# Reshaping an antibody against a Bacillota RNA-binding protein

The surface this antibody covers is a patch of strands and connecting loops, where acidic and basic side chains mingle with hydrophobic ones. It belongs to an RNA-binding protein from Bacillota, possibly just one domain of it. The binder is an Fv, a pair of heavy and light variable domains.

Target sequence: MCESTAYLITPEGERKIMDYVVEIIPQADGKLFLSDILGEEKIIEGMLKEVKLLDHKIMIEKIN

Starting design: VH: EVKLLESGGGLVQPGGSLKLSCAASGFTINRYYMNWVRQAPGKGLEWIGEINRIGDKTNYTPSLKDKFIISRDNAKNTLYLQMIKVRSEDTALYYCVREDNKSDMLDSWGQGTLVTVSA VL: QAVVTQESALTTSPGETVTLTCRSSTGAITTYSAVNWVQEKPDHLFTGLIGGTTNRNPGVPARFSGSLIGDKAALTITGAQTEDEAIYFCALQRGDGIVFGGGTKLTVL

Every structure and binding outcome here comes from a computer prediction, and none has been measured. Binder residues carry H: or L: for the heavy or light chain, while target residues have no prefix. Numbering is sequential along each chain. Each trial mutates the working design, the best so far, and is judged against it.

## 1. What does L:G95→M do in CDR-L3?

L:G95 only grazes E14 and R15. With methionine there, predicted binding is essentially unchanged, so glycine stays. The new side chain rests against E14 and L:Q93 settles onto R15, but L:R94 loses its packing against E12, perhaps making an even trade.

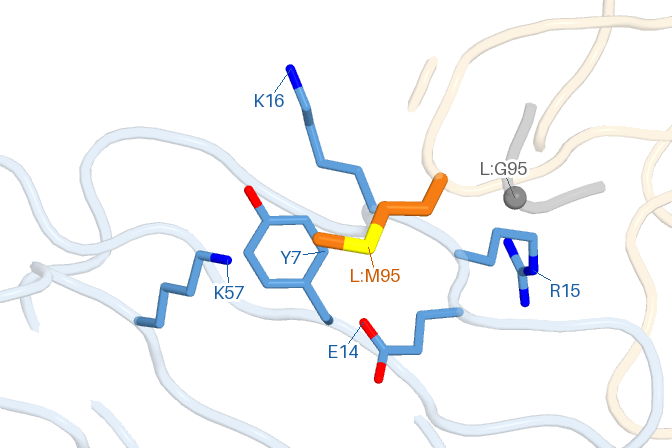
L:G95→M near the target's Y7, E14, R15 and K16, with the old side chain gray, the new one orange and target residues blue. These views use one predicted model apiece and draw its polar contacts as dashes; the text goes by what most predictions agree on, which may be fewer bonds.

## 2. How does the same loop respond to L:Q93→P?

L:Q93 brushes R15. The swap is expected to leave affinity about where it is, and is not kept. Proline also just brushes R15. Elsewhere, salt bridges from H:E50 to K16 and H:D104 to R15 may offset lost light-chain packing on T10, P11 and E12.

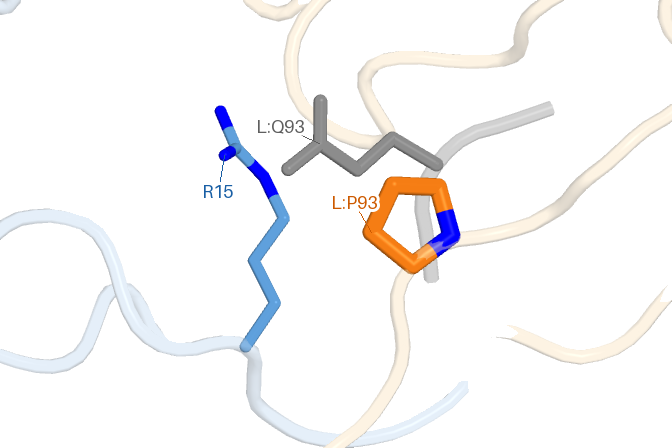
L:Q93→P beside R15.

## 3. What happens with L:Y32→M?

In CDR-L1, L:Y32 lies against L8, I9, T10, P11 and K62, and its backbone hydrogen-bonds to R15. Predicted binding holds steady, and tyrosine remains for now. Methionine keeps all of these contacts except I9, which suggests the aromatic ring is dispensable.

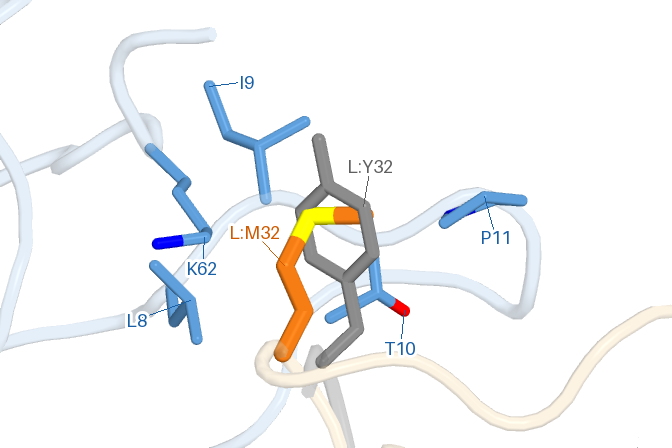
L:Y32→M with L8, I9, T10, P11 and K62.

## 4. How do H:D100→E and L:G95→Q fare together?

H:D100, in CDR-H3, sits near the similarly charged E40, while L:G95 skims E14 and R15. The pair is expected to reduce affinity and is dropped. The complex cannot be placed reliably, so any explanation is tentative. A longer acid might bring its charge closer to E40, though glutamine could also be responsible.

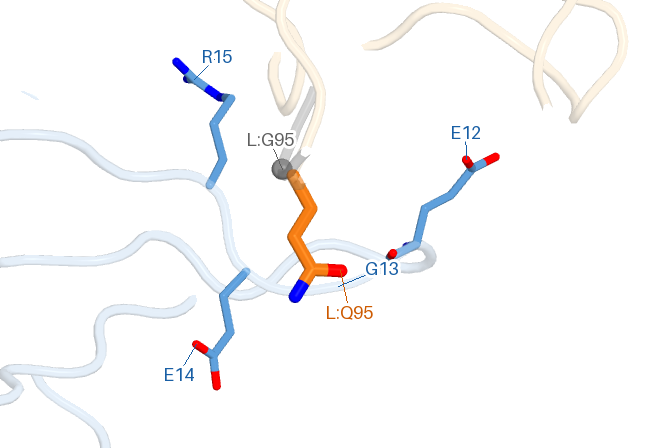
L:G95→Q alongside E12, G13, E14 and R15.

## 5. What comes of H:L106→F with L:Y32→V?

H:L106, in CDR-H3, has no lasting contact with the target, whereas L:Y32 covers L8 through P11 and K62. Predicted binding is improved, and both mutations enter the working design.

Valine retains L8, T10, K62 and the backbone bond to R15, and H:D104 gains a salt bridge to R15. Phenylalanine stays off the target. A compact hydrophobe appears sufficient at L:32, but either mutation could account for the gain.

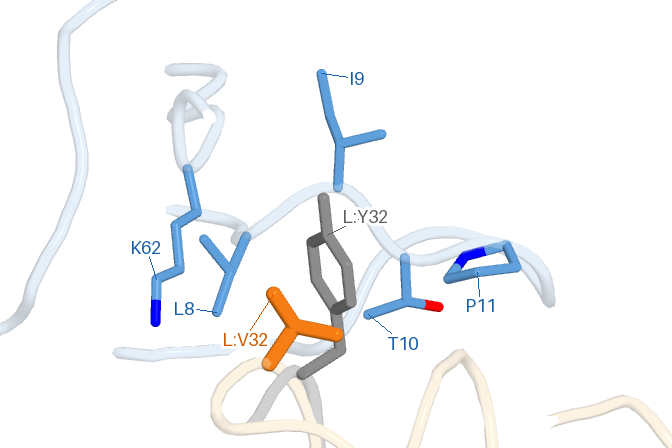
L:Y32→V with L8, I9, T10, P11 and K62.

## 6. What follows from H:D56→N, L:G95→I and L:D96→N?

H:D56, in CDR-H2, hydrogen-bonds to Y20 and leans on it. L:G95 lightly meets T10 and E12 through R15, and L:D96 skims E12 and E14. Predicted binding is sharply reduced, and the set is discarded. No dependable arrangement emerges. Amides may be weaker hydrogen-bond acceptors here, or branched isoleucine may strain a turn suited to glycine.

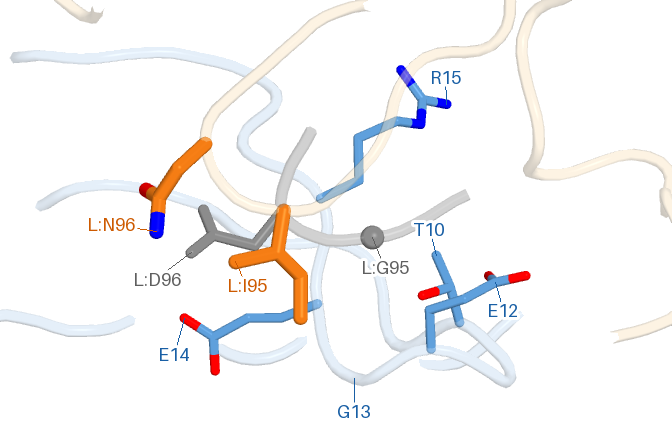
L:G95→I and L:D96→N near T10 and E12 through R15.

## 7. What is the effect of H:R53→E, H:D56→E and H:N101→S?

In CDR-H2, H:R53 forms salt bridges with D36 and E40 and touches L38, while H:D56 holds Y20. H:N101, in CDR-H3, bonds to the I17 backbone and, through its own backbone, to K42.

These mutations are expected to reduce affinity greatly, and none is kept. The binding geometry becomes uncertain. Putting glutamate opposite D36 and E40 is the likeliest culprit, although it is not tested alone.

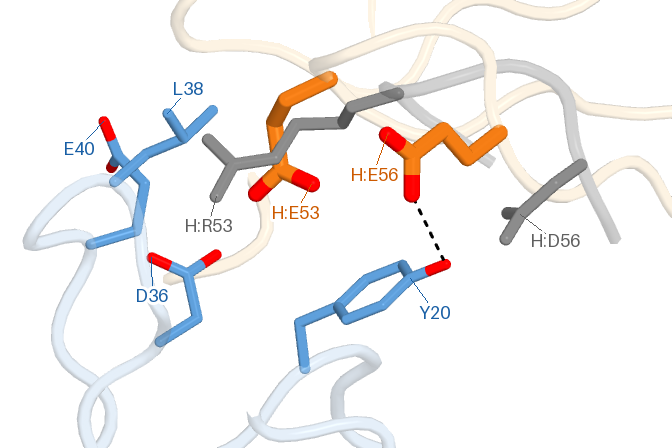
H:R53→E and H:D56→E with Y20, D36, L38 and E40.

## 8. Where do L:V32→W and L:Q93→D lead?

L:V32 nestles against L8, T10 and K62, and L:Q93 now rests on R15. Predicted binding drops steeply, so both are set aside. There is no trustworthy model of this complex. Tryptophan might exceed the space that accommodates tyrosine, or aspartate might be repelled by the acidic E12 and E14.

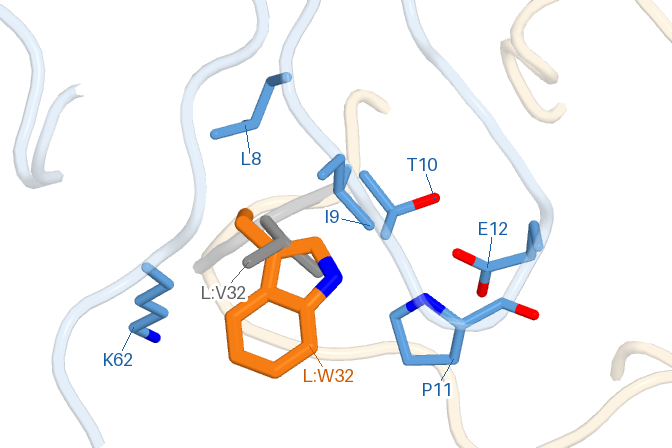
L:V32→W near L8 through E12 and K62.

## 9. What does L:I98→Y change?

L:I98 belongs to CDR-L3 but makes no consistent contact with the target. Tyrosine is expected to enhance affinity substantially, and it joins the working design.

It does not engage the target either. Elsewhere, H:E50 pairs with K16 while nearing the like-charged D19, and H:K57 settles against D19. Hydrogen bonds from H:N52 to D19 and L:T26 to E12 disappear. These shifts hardly explain so large a gain, but tyrosine may help support the binding loops.

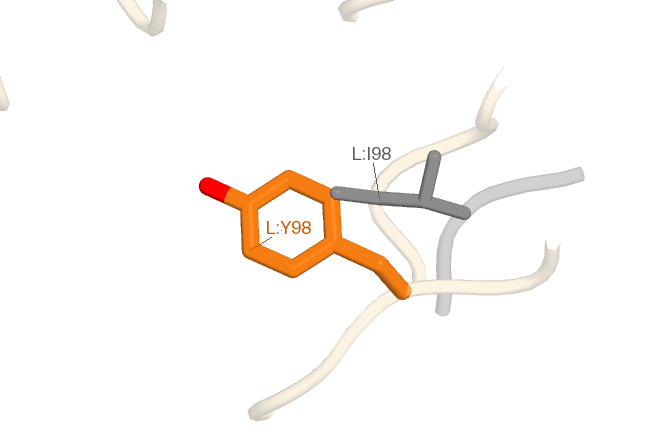
L:I98→Y, with no target residue close enough to draw.

## 10. How do H:N101→I and L:T31→K play out?

H:N101 bonds to K42 through its backbone, and L:T31, in CDR-L1, hydrogen-bonds to K62. Predicted binding is much reduced, and neither is retained.

Isoleucine keeps the backbone bond and presses against E40. Lysine finds a salt bridge with E45 but also lies against the positive K62. That repulsion, or a nonpolar group covering an acid, could outweigh the light chain's new bonds to E12.

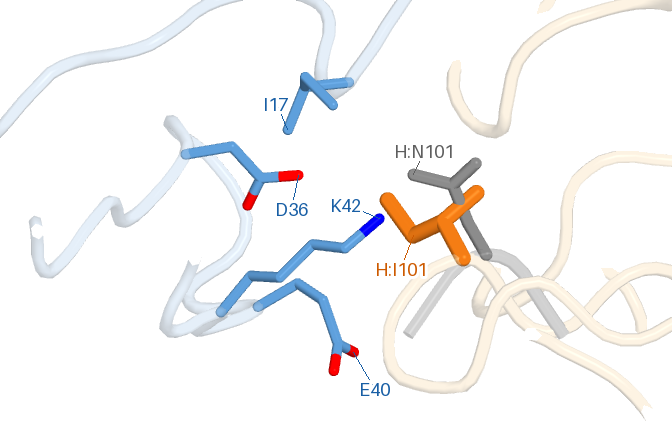
H:N101→I with I17, D36, E40 and K42.

## 11. Does H:K57→R make a difference?

In CDR-H2, H:K57 hydrogen-bonds to T5 and lies against D19 in a salt bridge. Arginine has little effect on predicted binding, so lysine stays. It preserves the T5 bond and the salt bridge while reaching Y20 and the E3 backbone. Either positive side chain seems to serve.

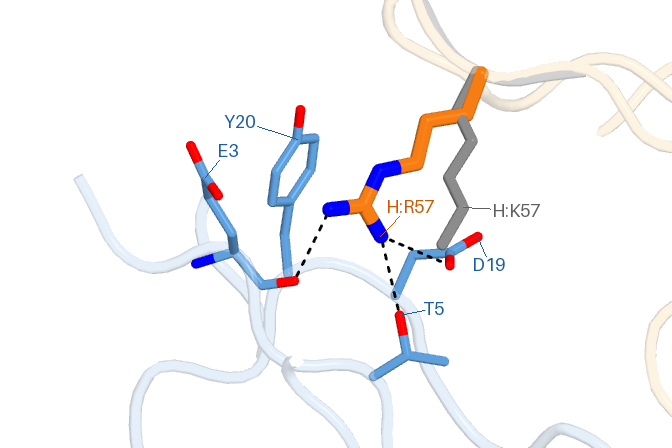
H:K57→R with E3, T5, D19 and Y20.

## 12. What about L:R94→I?

At this stage L:R94, in CDR-L3, hydrogen-bonds to the E12 backbone. Predicted binding is improved, and isoleucine is carried forward. It lies against E12 in place of that bond. Even glutamate has a nonpolar stem, and a compact hydrophobe may fit against it at less cost than ordering a long, flexible arginine.

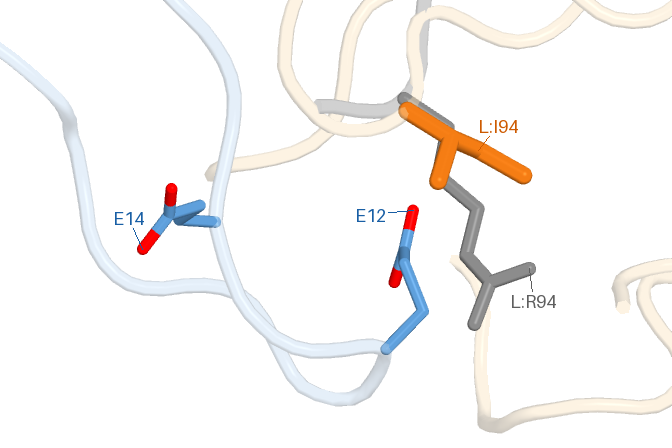
L:R94→I beside E12 and E14.

## 13. What results from H:I54→V, H:N101→T and L:V32→D?

H:I54, in CDR-H2, touches Y20 and L38. H:N101 has its backbone bond to K42, and L:V32 meets L8, T10 and K62. Together the mutations are expected to reduce affinity markedly, and all are dropped.

H:V54 loses Y20, H:T101 adds a hydrogen bond to E40, and L:D32 loses T10 while bringing a charge against L8. Weaker hydrophobic packing in either chain is a plausible cause.

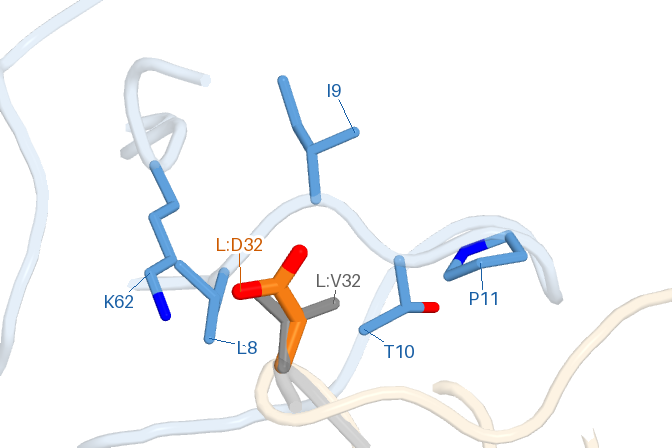
L:V32→D with L8, I9, T10, P11 and K62.

## 14. How does L:T31→E fare?

L:T31 hydrogen-bonds to K62. With glutamate, predicted binding is about the same, and the working design keeps threonine. The new residue lies along K62 and forms a salt bridge. Exposed ion pairs compete with water, so this one may be worth little more than the bond it replaces.

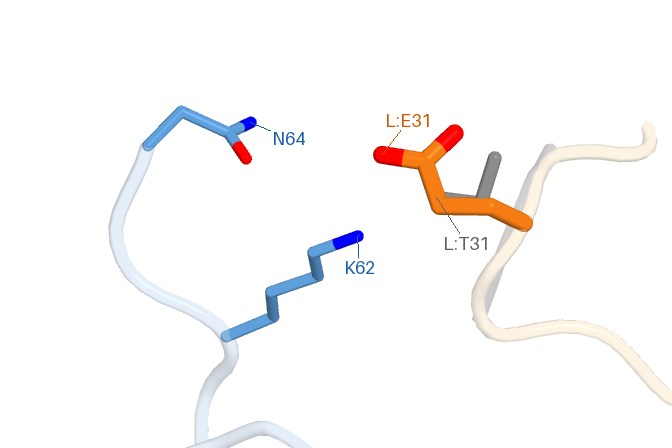
L:T31→E near K62 and N64.

## 15. What do H:Y33→L and L:L92→P bring?

H:Y33, in CDR-H1, hydrogen-bonds to D19, and L:L92, in CDR-L3, grazes E12. Predicted binding is greatly reduced, and the pair is rejected. Neither replacement stays in touch with the target, and L:Q93 loses a hydrogen bond to R15. Leucine has no hydroxyl to offer D19, and proline may distort the loop. Either could be costly.

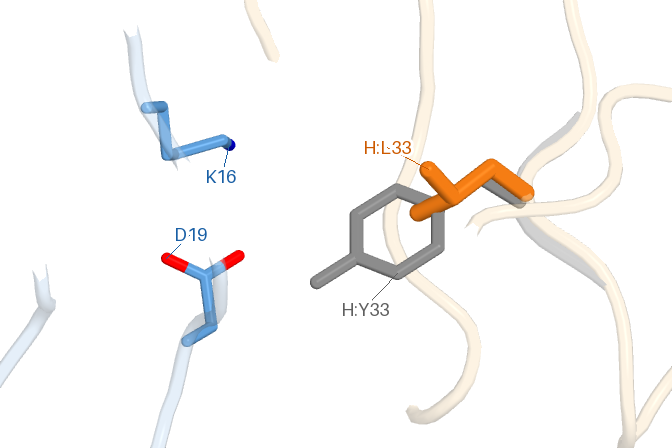
H:Y33→L near K16 and D19.

## 16. What does L:D96→W do?

L:D96 now sits against Y7 and hydrogen-bonds to it. Tryptophan is expected to reduce affinity considerably, so aspartate remains. The ring keeps a bond to Y7 and spreads onto T5 and K16, but the H:K57 salt bridge to D19 and the L:Q93 bond to R15 vanish. Its bulk probably displaces neighboring interactions.

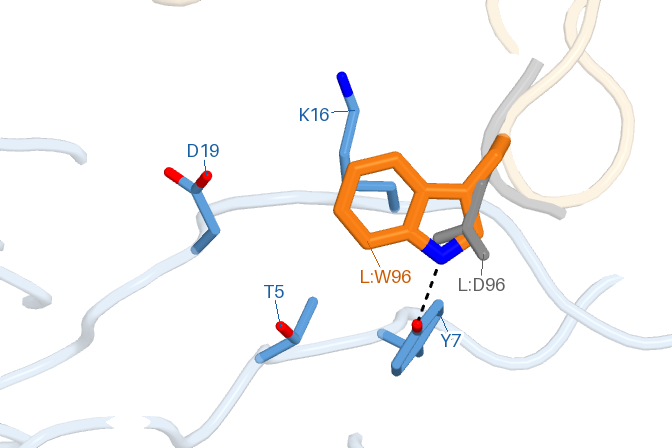
L:D96→W with T5, Y7, K16 and D19.

## 17. What is the outcome of L:S33→A?

L:S33, in CDR-L1, makes only glancing contact with E12 and R15. Predicted binding falls a long way, and serine is retained. Alanine still skims R15, and L:T26 comes to rest on E12. The contacts do not explain the loss, though the hydroxyl may help hold the loop's shape.

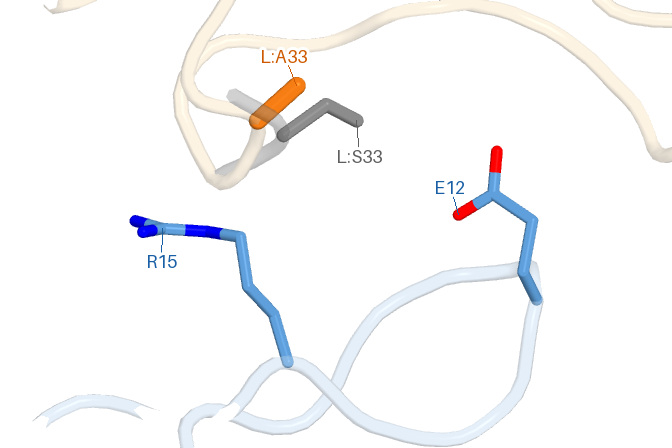
L:S33→A beside E12 and R15.

## 18. How do H:T58→A, H:E99→R and L:T31→E combine?

Neither H:T58 in CDR-H2 nor H:E99 in CDR-H3 regularly touches the target, while L:T31 bonds to K62. The combination is expected to enhance affinity and is adopted.

L:E31 again pairs with K62, and the new heavy-chain residues remain off the target. H:Y33 engages D19 more fully, H:N101 bonds to E40, and H:E50 leaves both D19 and its partner K16. H:K57 loses T5. Since L:T31→E alone is neutral, the gain probably involves a heavy-chain mutation, perhaps arginine making the binder less negative toward an acidic surface.

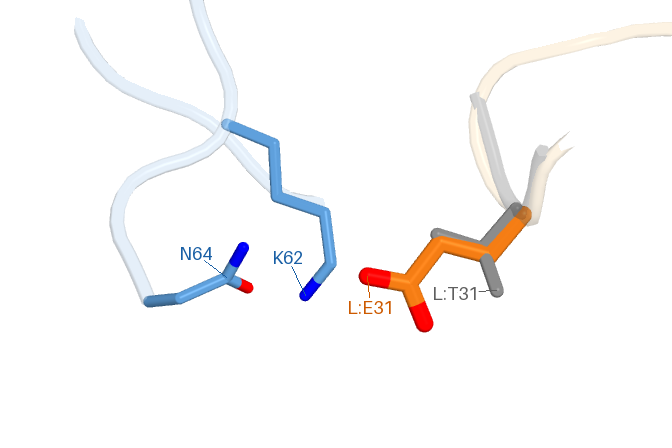
L:T31→E with K62 and N64.

## What the predictions favor for this target

The best design overall comes from trial 18. It carries H:T58→A, H:E99→R, H:L106→F, L:T31→E, L:Y32→V, L:R94→I and L:I98→Y. Its interface is modelled with confidence, and predicted binding is far better than at the start.

Final design: VH: EVKLLESGGGLVQPGGSLKLSCAASGFTINRYYMNWVRQAPGKGLEWIGEINRIGDKANYTPSLKDKFIISRDNAKNTLYLQMIKVRSEDTALYYCVRRDNKSDMFDSWGQGTLVTVSA VL: QAVVTQESALTTSPGETVTLTCRSSTGAITEVSAVNWVQEKPDHLFTGLIGGTTNRNPGVPARFSGSLIGDKAALTITGAQTEDEAIYFCALQIGDGYVFGGGTKLTVL

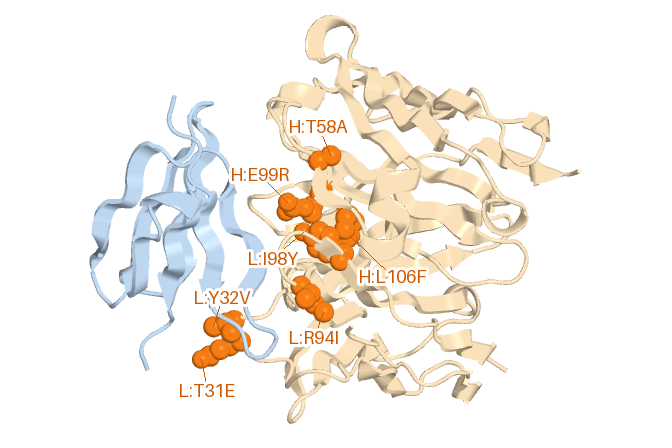
The whole final complex, with the target pale blue, the binder pale orange and side chains that differ from the start as orange spheres.

On the heavy chain, the predictions favor a hydroxyl-bearing ring at H:Y33 for D19, a positive H:R53 facing D36 and E40, and hydrophobic H:I54 with hydrogen-bonding H:D56 at Y20. Polar H:N101 serves I17, E40 and K42, while acidic H:D104 pairs with R15 and K42. Much of this rests on modelled contacts and grouped mutations.

On the light chain, they favor a modest hydrophobe at L:32 against L8 and T10, isoleucine at L:94 against E12, and a small acid at L:96 for Y7. Threonine or glutamate at L:31 suits K62. L:Q93 and the L:G95 backbone hydrogen-bond along the stretch from E14 to K16. L:S33 and L:Y98 matter despite little or no direct contact.

The predictions argue against tryptophan at L:96 and losing the hydroxyl at L:33. Less certainly, they discourage acid at H:53, lysine beside K62, and a charged or very bulky residue at L:32. Added contacts are a poor guide here if they come at the expense of neighboring interactions.